A minibinder for the arginine-rich face of a YlxR protein

One arginine, projecting from a strand of the YlxR domain-containing protein from Actinomycetes, meets both helices of the starting minibinder. Each helix offers it a carboxylate, and a leucine rests against its side chain. More arginines surround it, making this a strongly positive site. All structures and binding effects described here are computed, and none has been measured.

Target sequence: MAGPTRTCVGCRSRVPASDLLRFVAVGSEGDLRLQPDPSRRLPGRGAHLHPDPACFAQAERRRAFGRALRLTGVADTGLLAEHIRAVSVPRGTTDDGAVSAPSMSSKVGRPR

Starting binder, 64 residues: NHELELQQKRVTRRYQSMERMIERLEKRGYISRKQALELYEILDIMLEKYNSYFDRIAAILEQQ

In silico complex, binder last:
């Protein structure tokens, strides 16, 4: 019995809902914000997203968040972005100066 | 339900390809940012309807 599937609003993939972060809009008109709902307990219309900065960026660039939640105004995405950064990759293990990834600031420095 | 999963993946891949096309058209200047956002909205509506369709089929099959 696989659980329900949901669509990631970023990459559009349908995956088990357990792989995705649910979020809802909270607040009132003019003060809307996207609230992460990792326990899936908050009421109202929800939308889902991989807890992955790339999927967040795709959704934000396309303005998909308001559309997915049927919002009539702009919602603050800061709490959602912060939550995703906190859970997507533990960064504490790279403080020793790991250099496995070259600079990504330009293609000139990337070896072929 | 293997057939249903295959059809869902095909629909998803098709919409991802259309999104990449819109992104390319905007980056090359063929369409404006506003036009790109309108096209993304249309794709979102269509994909939501397809996903609702697949969800209904899955629910009906589980009730059998």
């Amino acid at each position: 019995m696989a659980g329900p599937t949901r669509t990631c609003v970023g990459c559009r993939s349908r995956v088990p809902a357990s792989d995705l972060l649910r979020f809802v809009a909270v607040g009132s008109e003019g003060d809307l914000r996207l609230q992460p709902d990792p326990s899936r307990r908050l009421p109202g219309r929800g939308a889902h997203l991989h807890p992955d900065p790339a999927c967040f960026a795709q959704a934000e660039r396309r303005r998909a968040f308001g559309r997915a939640l049927r919002l009539t105004g702009v919602a603050d995405t800061g709490l959602l972005a912060e939550h995703i950064r906190a859970v997507s990759v533990p960064r504490g293990t790279t403080d020793d100066g790991a250099v496995s990834a070259p600079s990504m600031s330009s293609k000139v420095g990337r070896p072929r | 339900n293997h057939e249903l999963e295959l059809q869902q993946k095909r629909v998803t891949r098709r919409y991802q390809s259309m999104e990449r096309m819109i992104e390319r058209l905007e980056k090359r200047g063929y369409i404006s940012r506003k036009q790109a956002l309108e096209l993304y909205e249309i794709l979102d509506i269509m994909l939501e309807k397809y996903n609702s369709y697949f969800d209904r089929i899955a629910a009906i099959l589980e009730q059998q």

That arginine is the target's Arg12, held by binder residues Glu19, Asp44 and Leu47. The target's Arg14 meets the binder's Asn51 and Asp55, while its Arg61, Arg62, Arg63, Arg67 and Arg70 supply most of the remaining contacts. Each round mutates the baseline, meaning the best binder so far.

Round 1 makes Asp44→Met/Glu48→Arg in helix 2, and predicted binding is greatly reduced. Asp44 forms a salt bridge with target Arg12 in the baseline, and Glu48 forms one with target Arg70. The variant cannot be placed reliably on the target. Removing both acids and adding a positive charge probably suits this surface badly, though the two effects cannot be separated.

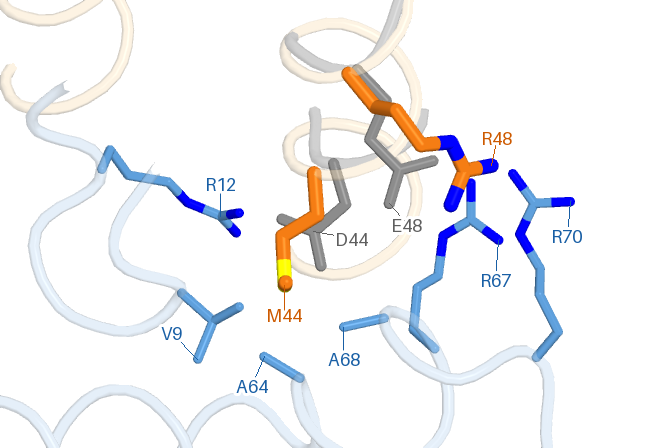
Asp44→Met/Glu48→Arg is overlaid on the baseline pose, with old side chains in gray, new ones in orange and target residues, including Arg12, Arg67 and Arg70, in blue. Only one of the repeated predictions is pictured each time, with dashes for its possible hydrogen bonds; the description keeps to bonds found in a majority of the models.

Round 2 tries Arg33→Lys/Tyr40→Met, also in helix 2, and reduces predicted binding. Both original residues hydrogen-bond to target Arg61, and the tyrosine also lies against target Arg62. The variant's position is uncertain, but methionine lacks the ring and hydroxyl, and lysine offers fewer hydrogen bonds than arginine, so either change could contribute.

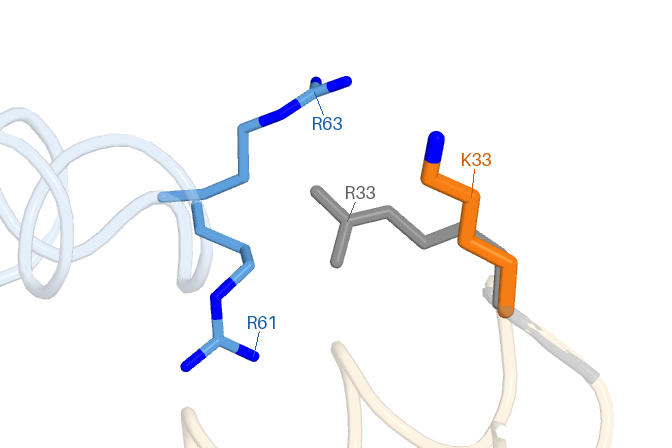
Arg33→Lys is overlaid on the baseline pose beside target Arg61 and Arg63.

With Glu19→Gln/Arg33→His/Tyr40→Trp in round 3, predicted binding is again reduced. Besides altering the same two positions, this neutralizes the helix 1 acid that bridges target Arg12 and Arg62. That lost charge is a plausible cause, although with three mutations and no dependable model of the complex it remains a guess.

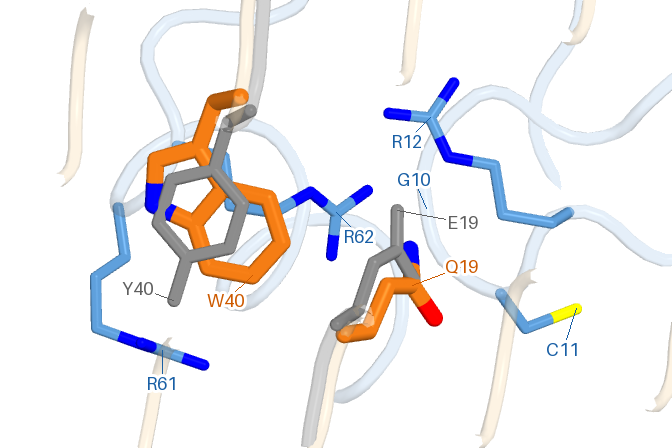
Glu19→Gln and Tyr40→Trp are overlaid on the baseline pose near target Arg12, Arg61 and Arg62.

Round 4 pairs Arg33→Lys/Ser52→Asp, and predicted binding falls. Ser52, in helix 2, has no lasting contact with the target, whereas the binder's Arg33 hydrogen-bonds to the backbone of target Arg61. This points tentatively to the lysine, but the variant settles into no clear binding mode and the aspartate cannot be excluded.

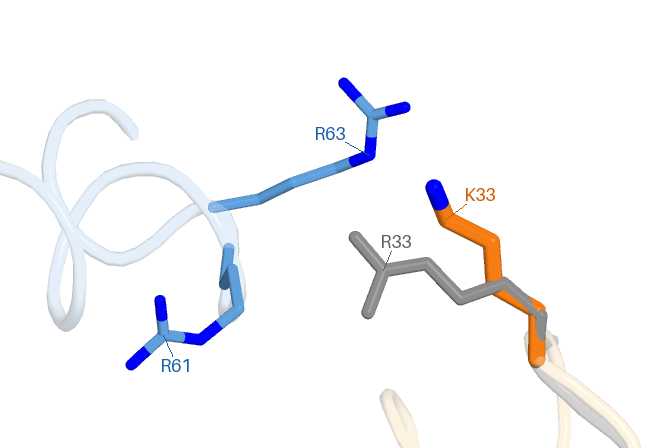
Arg33→Lys is shown with target Arg61 and Arg63.

Gln16→Arg/Met46→Lys, in round 5, leaves predicted binding essentially unchanged, so the starting design remains the baseline. At position 16 in helix 1, arginine keeps the hydrogen bond to the backbone of target Cys11 but loses the one to target Ser13, which suggests the latter is dispensable. Position 46 in helix 2 makes no steady contact with either side chain.

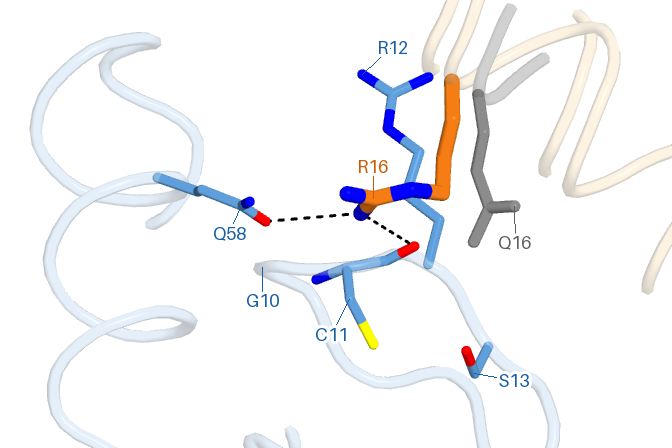
Gln16→Arg is shown near target Cys11, Arg12 and Ser13.

Round 6 combines Arg33→Lys/Asn51→Asp/Ser52→Asp, and predicted binding drops sharply. Asn51, late in helix 2, normally hydrogen-bonds to target Thr7 and Arg14, and the variant has no trustworthy pose. Only Asn51→Asp distinguishes it from the milder loss in round 4. An acid might seem attractive beside Arg14, but the amide, which can donate hydrogen bonds as well as accept them, appears to fit better.

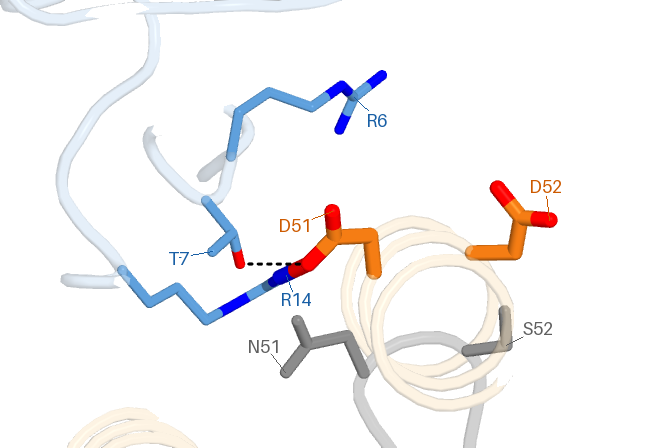
Asn51→Asp and Ser52→Asp are shown with target Arg6, Thr7 and Arg14.

In round 7, Arg33→Met/Ile45→Pro/Glu48→Leu gives about the same predicted binding and is not kept. The binder shifts, Met33 only grazes target Arg61, and neither Pro45 nor Leu48 holds a contact. The salt bridge to target Arg70 goes, as does the packing of Leu37 against target Arg62. The contacts do not explain why these losses and a proline within helix 2 are tolerated, but neither Arg33 nor Glu48 of the binder seems indispensable.

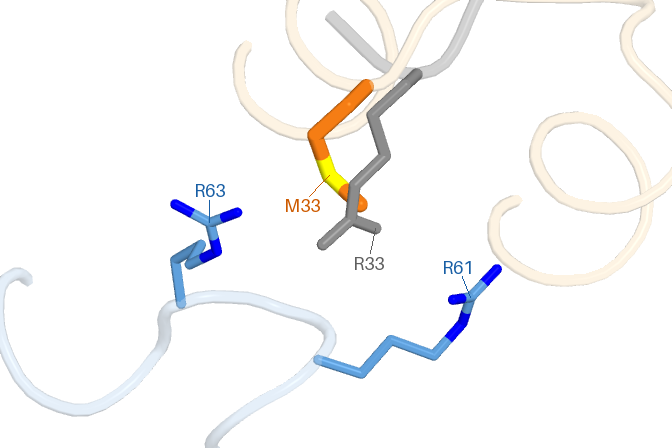
Arg33→Met is shown beside target Arg61 and Arg63.

Round 8 introduces Glu23→Asp/Leu37→Asp, and predicted binding is improved. In helix 1, Asp23 retains the salt bridge with target Arg61. In helix 2, where leucine lay against target Arg62 and Arg63, Asp37 forms salt bridges with Arg63 and Arg67. The binder repositions, so that its Glu26 also pairs with Arg63 and its Tyr40 meets Arg67, while its Arg33 trades the backbone hydrogen bond for packing against Arg63. The added charge pairing is the likely benefit, and both mutations enter the baseline.

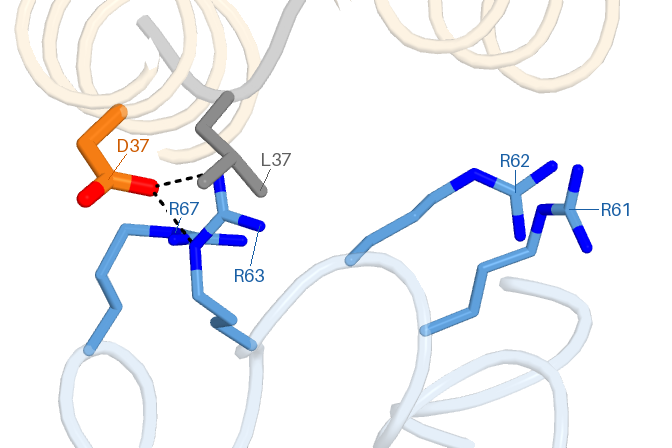
Leu37→Asp is shown among target Arg61, Arg62, Arg63 and Arg67.

The single mutation Glu19→Asp in round 9 improves predicted binding greatly and is carried forward. Like the glutamate, Asp19 packs against target Arg12 and Arg62 and forms salt bridges with both. The only new contact is between the binder's Thr12 and target Ser13, which hardly accounts for so large an effect. Perhaps a side chain shorter by one methylene holds the same arginines with less flexibility to lose, or lets helix 1 sit closer.

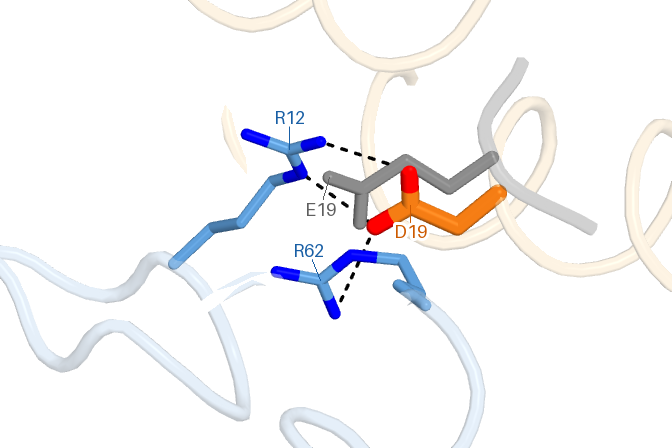
Glu19→Asp is shown with target Arg12 and Arg62.

Round 10 tests Asp37→Ile/Glu41→Ala in helix 2, with reduced predicted binding as the result. Isoleucine lies against target Arg62 and Arg63 but cannot replace the salt bridge to Arg63. The binder's Glu26 also leaves Arg63, and although it and Asp23 now pair with target Arg61, that apparently does not compensate. Ala41 still contacts target Arg67, as the glutamate does.

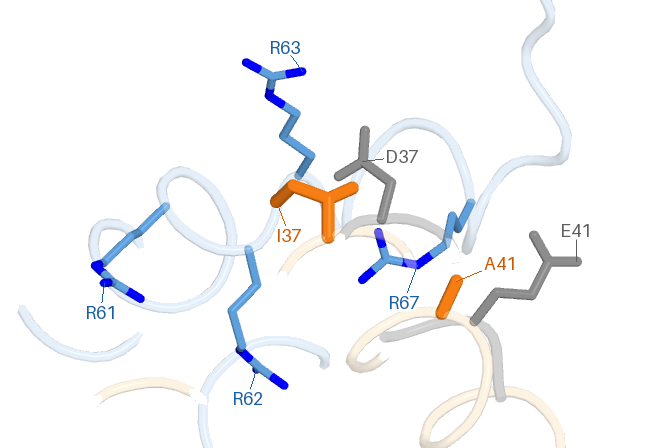
Asp37→Ile/Glu41→Ala is shown near target Arg62, Arg63 and Arg67.

Round 11 takes Asp37→Ile alone, and predicted binding is reduced here too. Target Arg63 again loses its salt bridges to both Asp37 and Glu26, while the binder gains polar contacts with target Arg61. This mutation is therefore enough to cause a loss by itself, which supports the idea that position 37 needs charge more than hydrophobic packing.

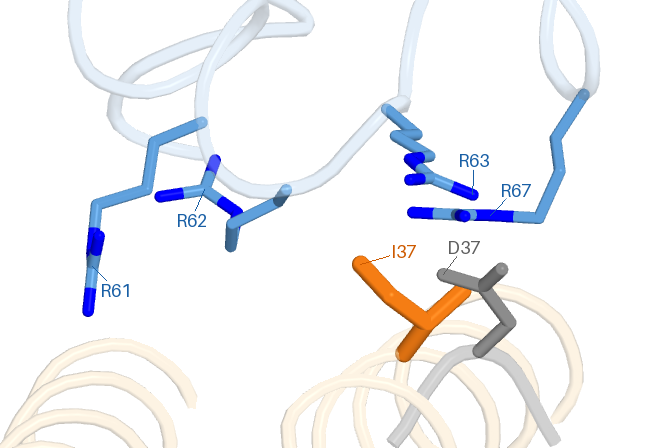
Asp37→Ile is shown with target Arg61, Arg62, Arg63 and Arg67.

After Thr12→Ile/Glu41→Ala in round 12, predicted binding is about unchanged, and the baseline stands. In helix 1, Ile12 keeps the threonine's contact with target Arg12 but not that with Ser13. Ala41 only brushes target Arg67. Glu41 packs there without forming a salt bridge, which may be why this acid is easier to give up than Asp37.

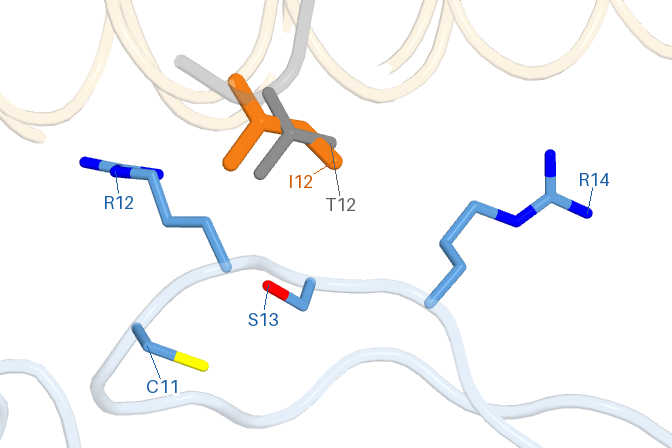
Thr12→Ile is shown beside target Cys11, Arg12, Ser13 and Arg14.

Round 13 makes Glu26→Asn/Lys27→Arg near the end of helix 1, and the reduction in predicted binding is large. Asn26 loses the salt bridge to target Arg63 and finds no other partner. Lys27 scarcely reaches target Arg61, but the new arginine presses against it, bringing like charges together. Lost attraction and added repulsion could both contribute.

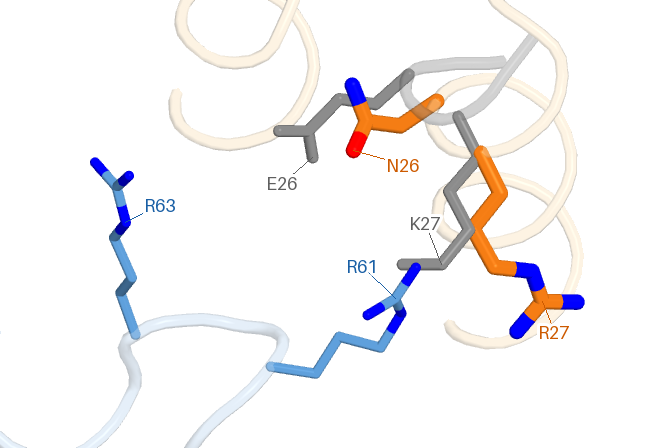
Glu26→Asn/Lys27→Arg is shown with target Arg61 and Arg63.

Tyr15→Phe/Lys27→Asn/Tyr50→Glu in round 14 improves predicted binding and becomes the baseline. Either ring at position 15 in helix 1 only skims target Arg12, and position 50 in helix 2 has no steady contact before or after. Asn27 withdraws a positive charge from the vicinity of target Arg61. No new contact explains the gain. A more negative binder may simply suit this surface better, but no single mutation can be credited.

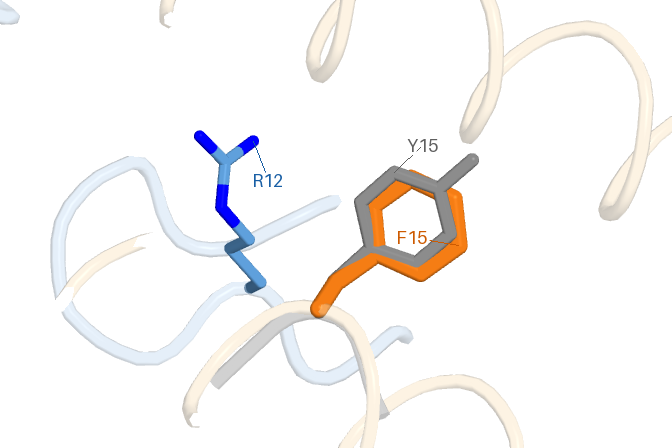
Tyr15→Phe is shown beside target Arg12.

Round 15 tries Leu43→Asp, which makes no appreciable difference to predicted binding and is not adopted. Both side chains at this helix 2 position make only glancing contact with target Arg12. The new acid forms no salt bridge, so extra negative charge is evidently not useful everywhere.

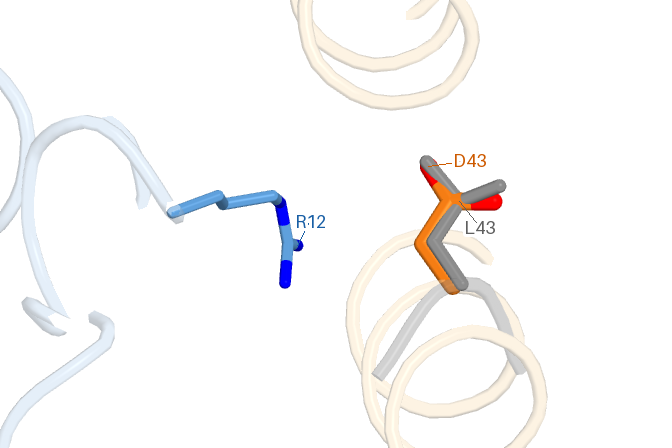
Leu43→Asp is shown near target Arg12.

With Thr12→Ile alone in round 16, predicted binding stays level and the threonine is retained. Isoleucine keeps the contact with target Ser13 and adds packing against target Arg12, while elsewhere Asp37 loses its salt bridge to target Arg67. As in round 12, a more hydrophobic side chain here brings no net benefit.

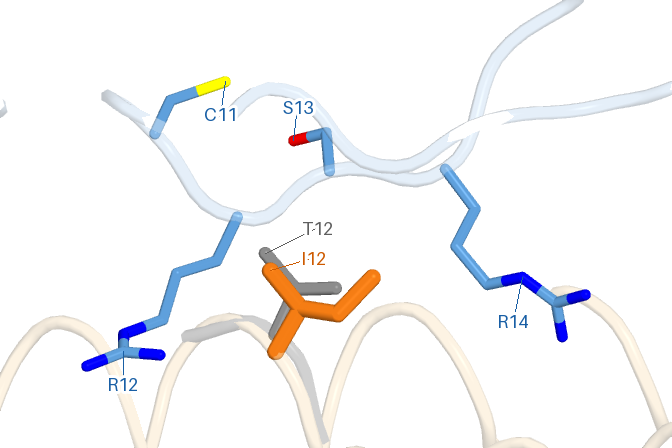
Thr12→Ile is shown with target Cys11, Arg12, Ser13 and Arg14.

Round 17 makes Glu26→Trp/Asp37→Asn, and predicted binding is reduced. Trp26 lies against target Arg61 instead of pairing with Arg63, and Asn37 keeps only faint contacts where the aspartate bridges target Arg63 and Arg67. The binder shifts and its Asp23 pairs with target Arg62. Asparagine is close to aspartate in size, so lost charge is again a reasonable explanation, though the bulky tryptophan may share the blame.

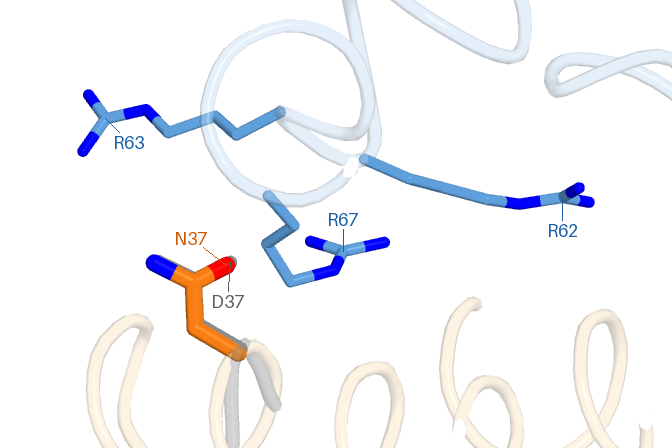
Asp37→Asn is shown near target Arg62, Arg63 and Arg67, with the baseline binder overlaid on the new pose.

The best design overall is the one from round 14, with predicted binding greatly improved over the start and a confidently modelled interface. It carries Tyr15→Phe/Glu19→Asp/Glu23→Asp/Lys27→Asn/Leu37→Asp/Tyr50→Glu.

Final sequence: NHELELQQKRVTRRFQSMDRMIDRLENRGYISRKQADELYEILDIMLEKENSYFDRIAAILEQQ

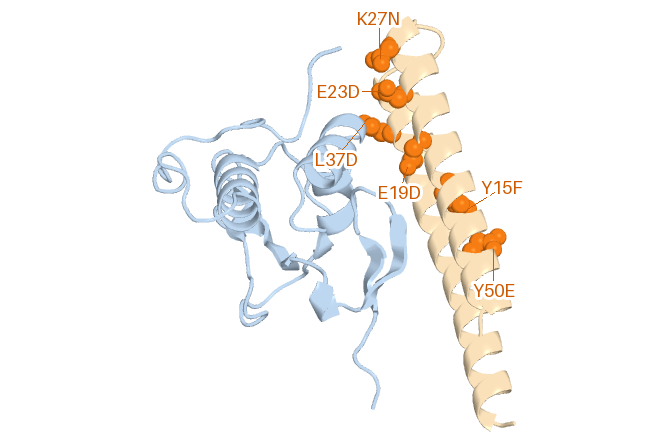
The final complex is shown with the target in pale blue, the binder in pale orange and side chains that differ from the start as orange spheres.

Against this target, the predictions favor carboxylates placed where they can pair with particular arginines. Binder position 19 engages target Arg12 and Arg62, and aspartate does far better there than glutamate. Asp37 pairs with Arg63 and Arg67, Glu26 with Arg63, Asp44 with Arg12 and Arg67, and Asp55 with Arg14. The evidence is firmest at positions 19 and 37, where single mutations isolate the effect, while Asp55 is untested. Around these acids, the binder's Tyr40 and Leu47 supply aromatic and aliphatic packing against arginine side chains, Asp23 rests on target Arg61, and Gln16 hydrogen-bonds to the target backbone. Position 51 appears to prefer a neutral amide beside target Arg14.

The predictions argue against replacing the paired acids with neutral or hydrophobic residues, and more tentatively against a positive side chain at position 27, next to target Arg61. Binder positions 12, 41, 43 and 46 tolerate the substitutions tried without gaining from them. Where an acid sits, and how far it reaches, seems to count for more than how many acids the binder carries.